User: How does a small protein grip a surface where greasy side chains lie among a lysine, serines and exposed backbone? It has to cover the hydrocarbon without leaving polar groups short of partners. My target is a DsrE family protein from Colwelliaceae, and my binder is a 73-residue minibinder.

Target sequence: MLKSFTFILIFILSLTAQSAEFKTGPVIKSYGKNVVVENGLMDPEQQKFKVVFDVSKVNEQGEVNGSFNTVARFINMHVRAGVPIENIEVALVVHGKAGFDLLTPTEYKKLFAKANKSADLVNELFKANVDIYLCGQSASYLGITQNMVNPEVKLALSAMTANALLQQQGYTLNPF

Starting binder: MTLQEAVMAYFAKHVFDDEFEEEFYAEYDGEERRVRMRYEKSERGLEDLYLDIYDADSEDDDNPKERIHVRLW

Model: Each mutation can be weighed against the best design so far. Every structure I describe, and every gain, loss or tie, is computed rather than measured.

User: The first round is Val70Ala, in the binder's fourth strand, where valine rests against target Tyr141. Evaluate its effect on predicted affinity.

Model: Predicted affinity increases, and Ala70 is carried forward. Alanine still touches Tyr141. Binder Leu72 leaves that ring but gains backbone hydrogen bonds to target Gly96 and Ser138, while binder Gly45 gains one to target Ser56. A smaller side chain probably lets the sheet settle closer.

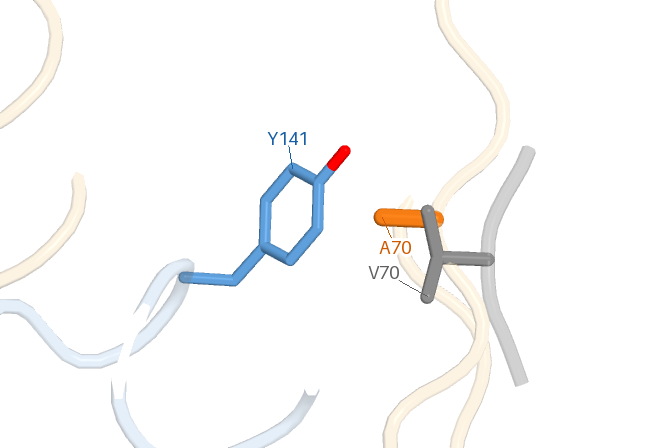
Val70Ala beside target Tyr141, with the old side chain gray, the new one orange and the target blue. Dashes in these pictures mark polar contacts in a single prediction; the text follows the consensus of the predictions, so the two can differ.

User: Met37, in the binder's second strand, has no steady target contact. Should I expect Met37Ile to boost binding?

Model: No, expect no change, so Met37 stays. Isoleucine finds no lasting partner either, and contacts elsewhere merely shuffle. Exchanging hydrophobic residues away from the interface seems to matter little here.

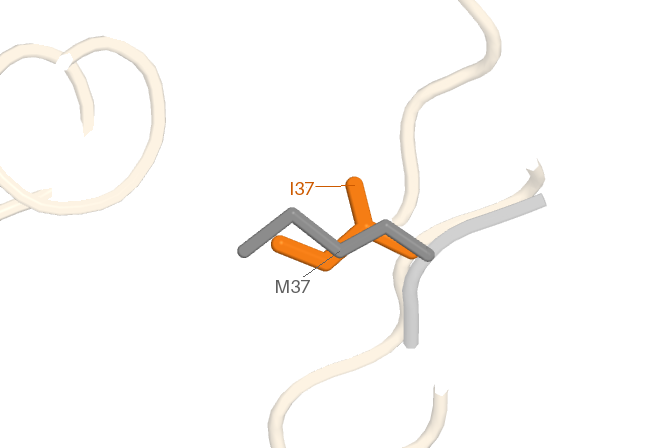
Met37Ile, with no target residue near enough to draw.

User: Binder Leu72, in the tail, lies against target Gly96, Ser138 and Leu142. Is Leu72Val an upgrade or a downgrade?

Model: A predicted downgrade, so Leu72 stays. Valine holds only Ser138, and binder Glu47 loses its contacts with target Gly96 and Lys97. The shorter side chain probably cannot span this patch.

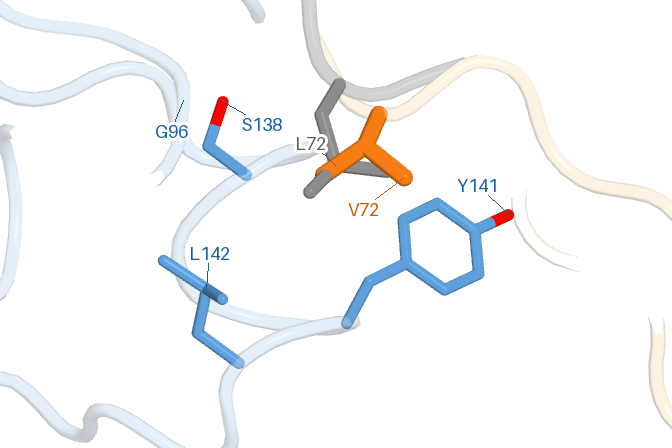
Leu72Val among target Gly96, Ser138, Tyr141 and Leu142.

User: This round pairs Phe11Val with Val15Leu. Phe11, on the binder's helix, touches target Lys97, Phe100 and Leu142. Val15, in the following loop, touches target Phe112 and bonds through its backbone to Lys97. What is the effect on modelled affinity?

Model: Modelled affinity increases, and both mutations are kept. Val11 has the same partners as the phenylalanine. Leu15 retains the old contacts and also nestles against target Val58, Lys97 and Phe100. Leucine's reach may fill this hydrophobic patch better, but neither mutation is tested alone, so the credit belongs to the pair.

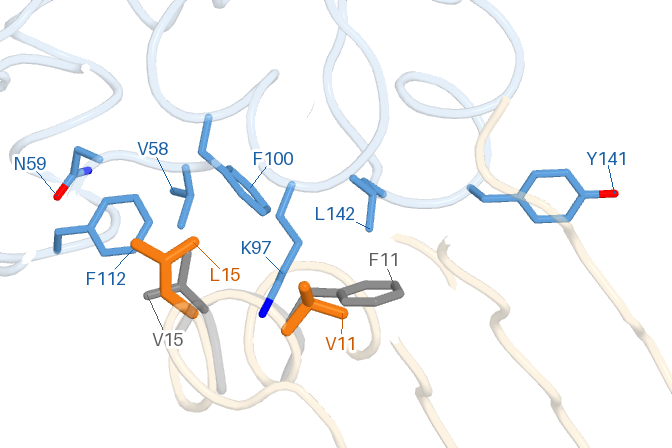
Phe11Val and Val15Leu with target Val58, Asn59, Lys97, Phe100, Phe112, Tyr141 and Leu142.

User: The binder's terminal Trp73 leans on target His95 and Met160. Is Trp73Ser expected to strengthen binding?

Model: No, predicted binding is about the same, and Trp73 remains. Serine only grazes target Ser56 and His95. Target Lys97 loses hydrogen bonds with binder His14 and Glu47 but gains one with binder Tyr39. Either the large ring contributes little or the rearrangement compensates.

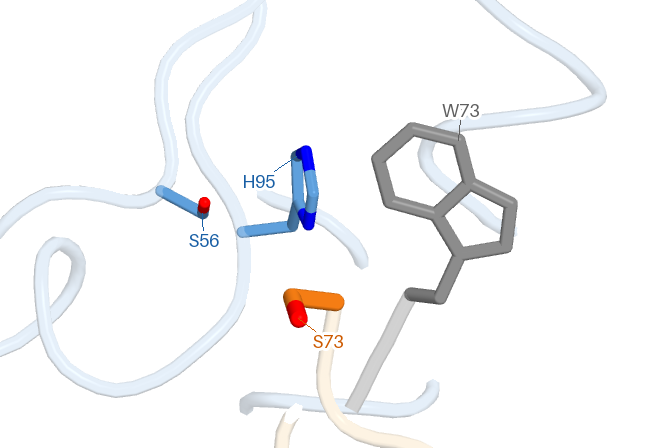
Trp73Ser near target Ser56 and His95, with the old binder laid onto the new pose.

User: Met8, on the binder's helix, meets target Phe100, Leu111, Gly143 and Met148. Is Met8Leu a step up or down?

Model: Neither; the prediction is a sideways move, and Met8 stays. Leucine touches the same residues, which suggests that either medium-sized hydrophobic side chain covers this patch adequately.

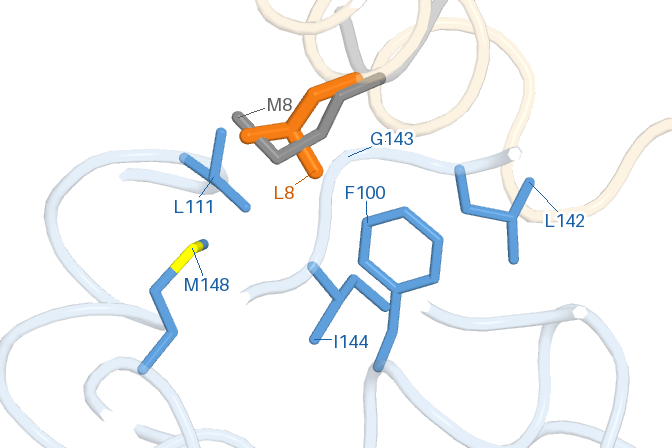
Met8Leu with target Phe100, Leu111, Leu142, Gly143, Ile144 and Met148.

User: Leu49, in the binder's third strand, just brushes target Tyr141. Evaluate Leu49Glu.

Model: Computed affinity falls sharply, so Leu49 is retained. Glutamate makes no steady target contact, and the backbones of binder His14 and Asp17 lose their bonds to target Lys97. A charge in a greasy spot may disturb how the binder's sheet supports its helix and loop. Even a residue with little direct contact can matter.

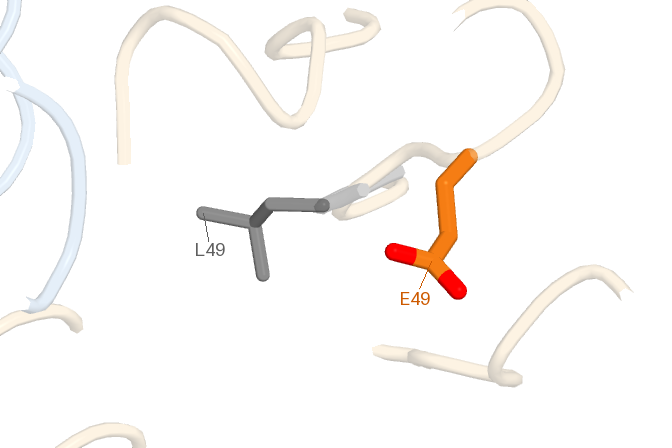
Leu49Glu, with the old binder overlaid on the new pose and no target residue close enough to draw.

User: Lys41, in the binder's second strand, skims target Ser56 and Lys57. Binder Leu72 now touches target Gly96, Ser138, Tyr141 and Leu142, with backbone bonds to His95 and Ser138. Should I expect a boost from Lys41Arg plus Leu72Phe?

Model: No, expect about the same binding, so neither is adopted. Arg41 hydrogen-bonds to Ser56, while Phe72 covers leucine's patch but loses the Ser138 bond. An aromatic ring appears to fit, although the two mutations could be offsetting each other.

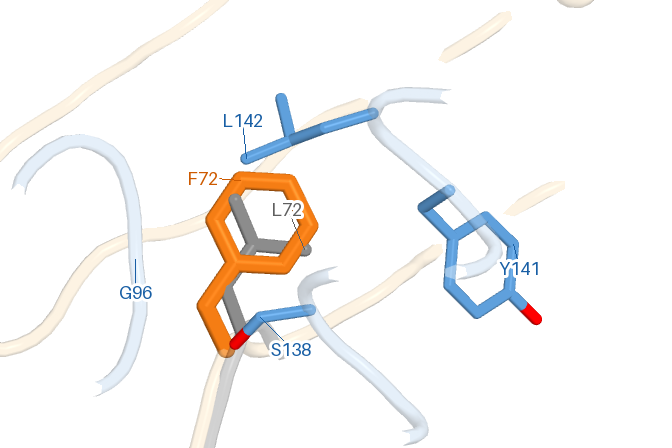
Leu72Phe against target Gly96, Ser138, Tyr141 and Leu142.

User: Binder Ala70 sits against target Tyr141. Would Ala70Ile be an upgrade or a downgrade?

Model: A large predicted downgrade, and Ala70 stays. Isoleucine still meets Tyr141, but binder Leu72 loses both that ring and its bond to target Ser138. With alanine also ahead of valine, branched bulk here likely props the strand away from the target.

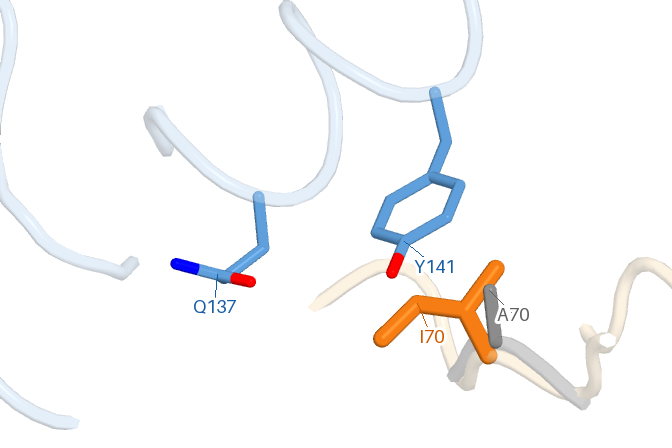
Ala70Ile beside target Gln137 and Tyr141.

User: Gln4, early in the binder's helix, hydrogen-bonds to the backbone of target Ser140. How does Gln4Trp affect predicted affinity?

Model: Predicted affinity decreases, so Gln4 is kept. Tryptophan lies against target Tyr141 and gives up the hydrogen bond. The added ring contact apparently does not repay the loss of a well-placed amide.

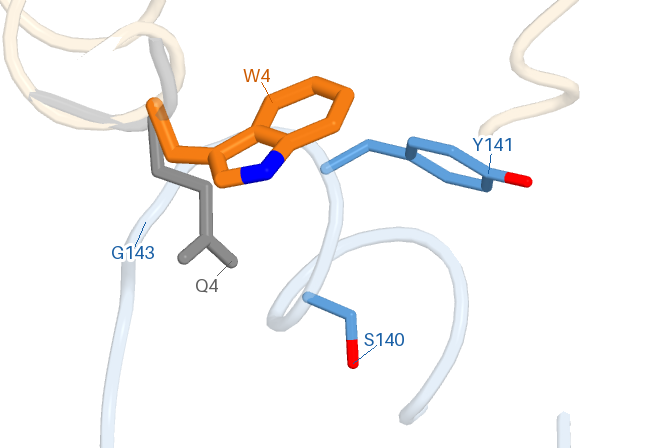
Gln4Trp with target Ser140, Tyr141 and Gly143.

User: Tyr39, in the binder's second strand, lies along target Lys97. Should I expect Tyr39Leu to help?

Model: No, expect a decline, and Tyr39 remains. Leucine has no steady target contact. Binder Glu47 gains a salt bridge to Lys97 but loses its bond to that residue's backbone, and binder His14 also loses its bond to the lysine. The flat ring may hold the lysine in position for its other partners.

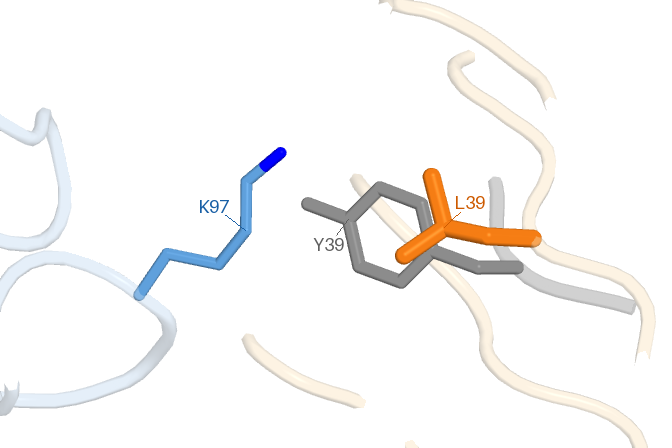
Tyr39Leu beside target Lys97.

User: Glu47, in the binder's third strand, touches target Gly96 and bonds to the backbone of target Lys97. Is Glu47His better or worse?

Model: Worse, by prediction, so Glu47 stays. Histidine makes only glancing contact with target Ser56 and Lys97. A carboxylate is well suited to accepting a hydrogen bond from a backbone NH, and the ring probably cannot reproduce that geometry.

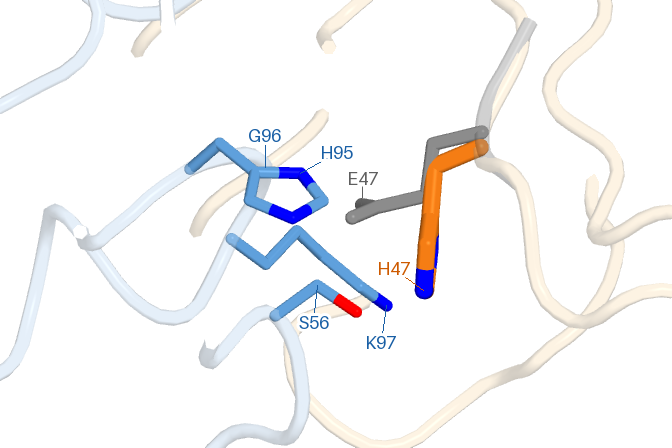
Glu47His near target Ser56, His95, Gly96 and Lys97.

User: Evaluate Glu47Arg, which replaces that same glutamate against target Gly96 and Lys97.

Model: Modelled affinity drops steeply, and Glu47 again stays. Arginine finds no stable partner, and the binder's tail loosens, with Leu72 losing target Gly96 and Trp73 losing target Met160. Arginine's side chain cannot accept the backbone hydrogen bond, and repulsion from Lys97 may explain why it fares worse than histidine.

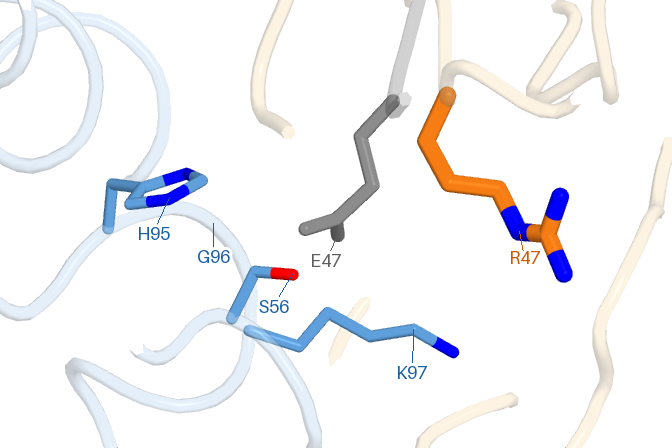
Glu47Arg near target Ser56, His95, Gly96 and Lys97.

User: Binder Leu72 still covers target Gly96, Ser138, Tyr141 and Leu142. Is a boost likely from Leu72Glu?

Model: No, binding is expected to weaken, so Leu72 is retained. Glutamate leaves that patch and merely brushes target Ser56 and His95, while binder His14 and Asp17 lose their bonds to target Lys97. Burying a charge against Tyr141 and Leu142 is probably too costly.

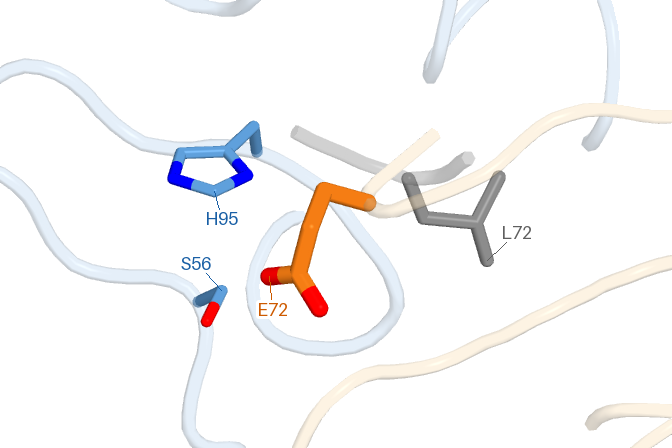
Leu72Glu near target Ser56 and His95, with the old binder superimposed on the new pose.

User: Asp17, in the loop after the binder's helix, bonds through its backbone to target Lys97. Is Asp17Asn an upgrade or a downgrade?

Model: Neither; predicted binding holds level, and Asp17 stays. Asparagine keeps the bond, though binder His14 loses its own to Lys97. Because the contact uses the main chain, the side chain's charge seems to matter little.

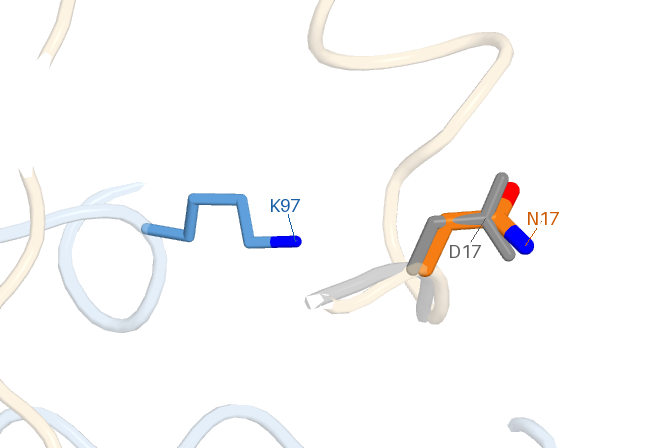
Asp17Asn beside target Lys97.

User: This round is Met8Arg, where the binder's methionine contacts target Phe100, Leu111, Gly143 and Met148. What happens to computed affinity?

Model: Computed affinity increases, and Arg8 joins the best design so far. Arginine still lies against Phe100, Leu111 and Met148, and it hydrogen-bonds to the backbone of Gly143. Its hydrocarbon stem probably does the work of methionine or leucine, while its tip reaches a carbonyl that neither can satisfy.

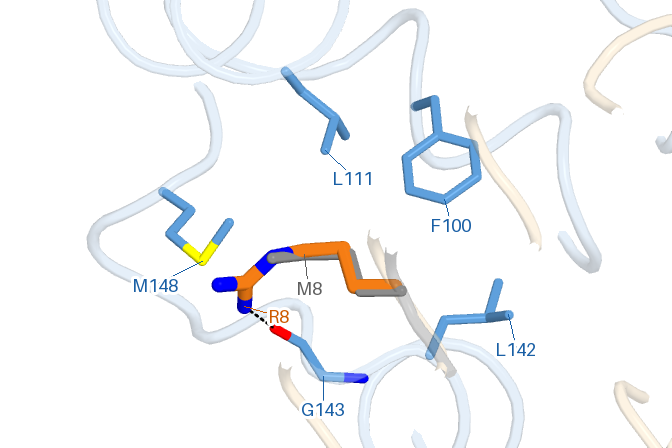
Met8Arg with target Phe100, Leu111, Leu142, Gly143 and Met148.

User: With binder Arg8 across that hydrophobic patch and bonded to target Gly143, should I expect Arg8Ala to improve binding?

Model: No, expect a large decline, so Arg8 stays. Alanine touches only target Leu111 and Gly143, without the hydrogen bond. Binder Gln4 also loses its bond to target Ser140, and binder Lys41 and Gly45 lose theirs to target Ser56. A methyl group seems too short to anchor the helix here.

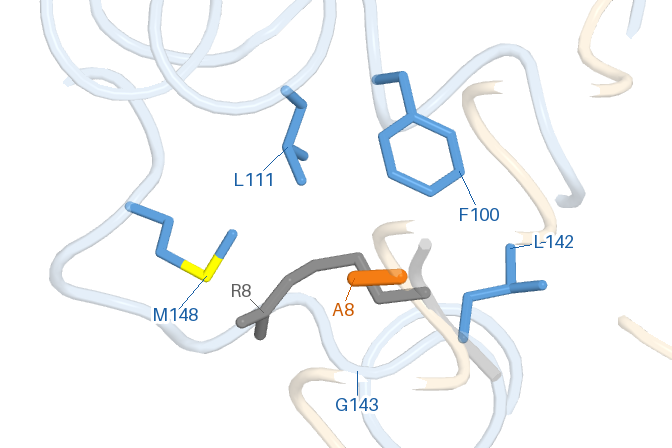
Arg8Ala with target Phe100, Leu111, Leu142, Gly143 and Met148.

User: Binder Tyr39 rests on target Lys97, and binder Leu72 on target Gly96, Ser138, Tyr141 and Leu142. Is Tyr39Gln with Leu72Val a step up or down?

Model: A large step down in predicted binding, and neither is kept. Gln39 scarcely reaches Lys97, and Val72 holds Ser138 and Tyr141 but loses Gly96 and Leu142. Their shares cannot be separated here, though the earlier setbacks with Leu72Val and Tyr39Leu suggest that both positions contribute.

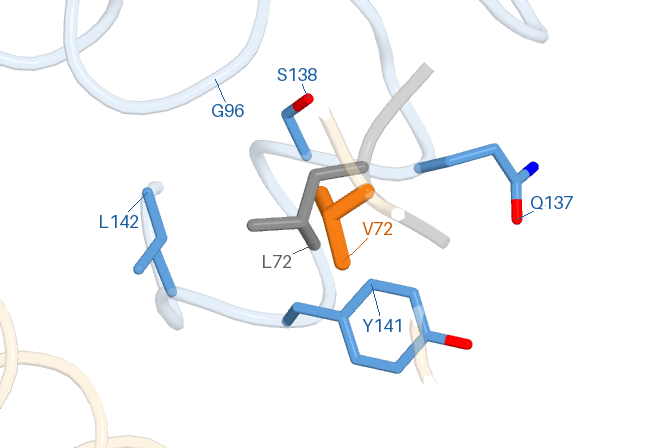
Leu72Val with target Gly96, Gln137, Ser138, Tyr141 and Leu142.

User: Which design comes out best overall?

Model: The one carrying Met8Arg, Phe11Val, Val15Leu and Val70Ala. It is predicted to bind far better than the start, and its interface is modelled with confidence.

Final binder: MTLQEAVRAYVAKHLFDDEFEEEFYAEYDGEERRVRMRYEKSERGLEDLYLDIYDADSEDDDNPKERIHARLW

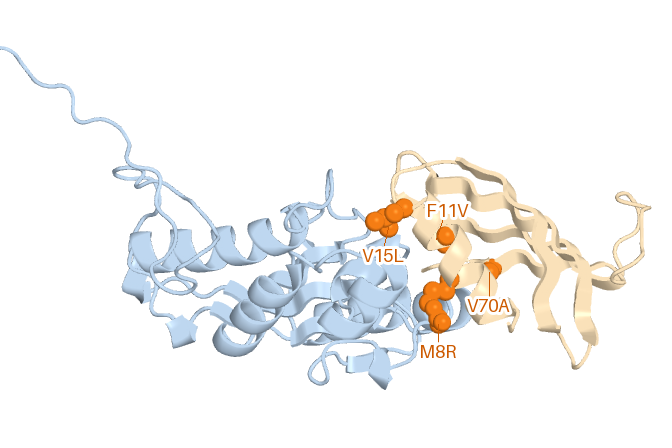
The whole final complex, with the target pale blue, the binder pale orange and side chains that differ from the start as orange spheres.

User: What does this target want from a binder?

Model: The predictions favor covering its hydrophobic patches while pairing with the backbone beside them. On the binder's helix, position 8 does best with a long side chain ending in a hydrogen-bond donor, as arginine offers to target Gly143, and Gln4 adds a bond to target Ser140. Binder Val11 and Leu15 are favored as a pair around target Phe100.

Target Lys97 is the polar hub. The binder surrounds it with backbone groups from positions 14, 15 and 17, an aromatic ring at 39 and a carboxylate at 47. Near target Tyr141, the predictions favor a small residue at binder position 70 and a hydrophobic one with leucine's reach at 72. Binder positions 37 and 73, and the side chain at 17, tolerate the mutations tried.

In the binder, the predictions argue against branched bulk at 70, negative charge at 49 or 72, histidine or arginine at 47, and tryptophan at 4. They also disfavor removing the ring at 39, or trimming position 8 to alanine or 72 to valine.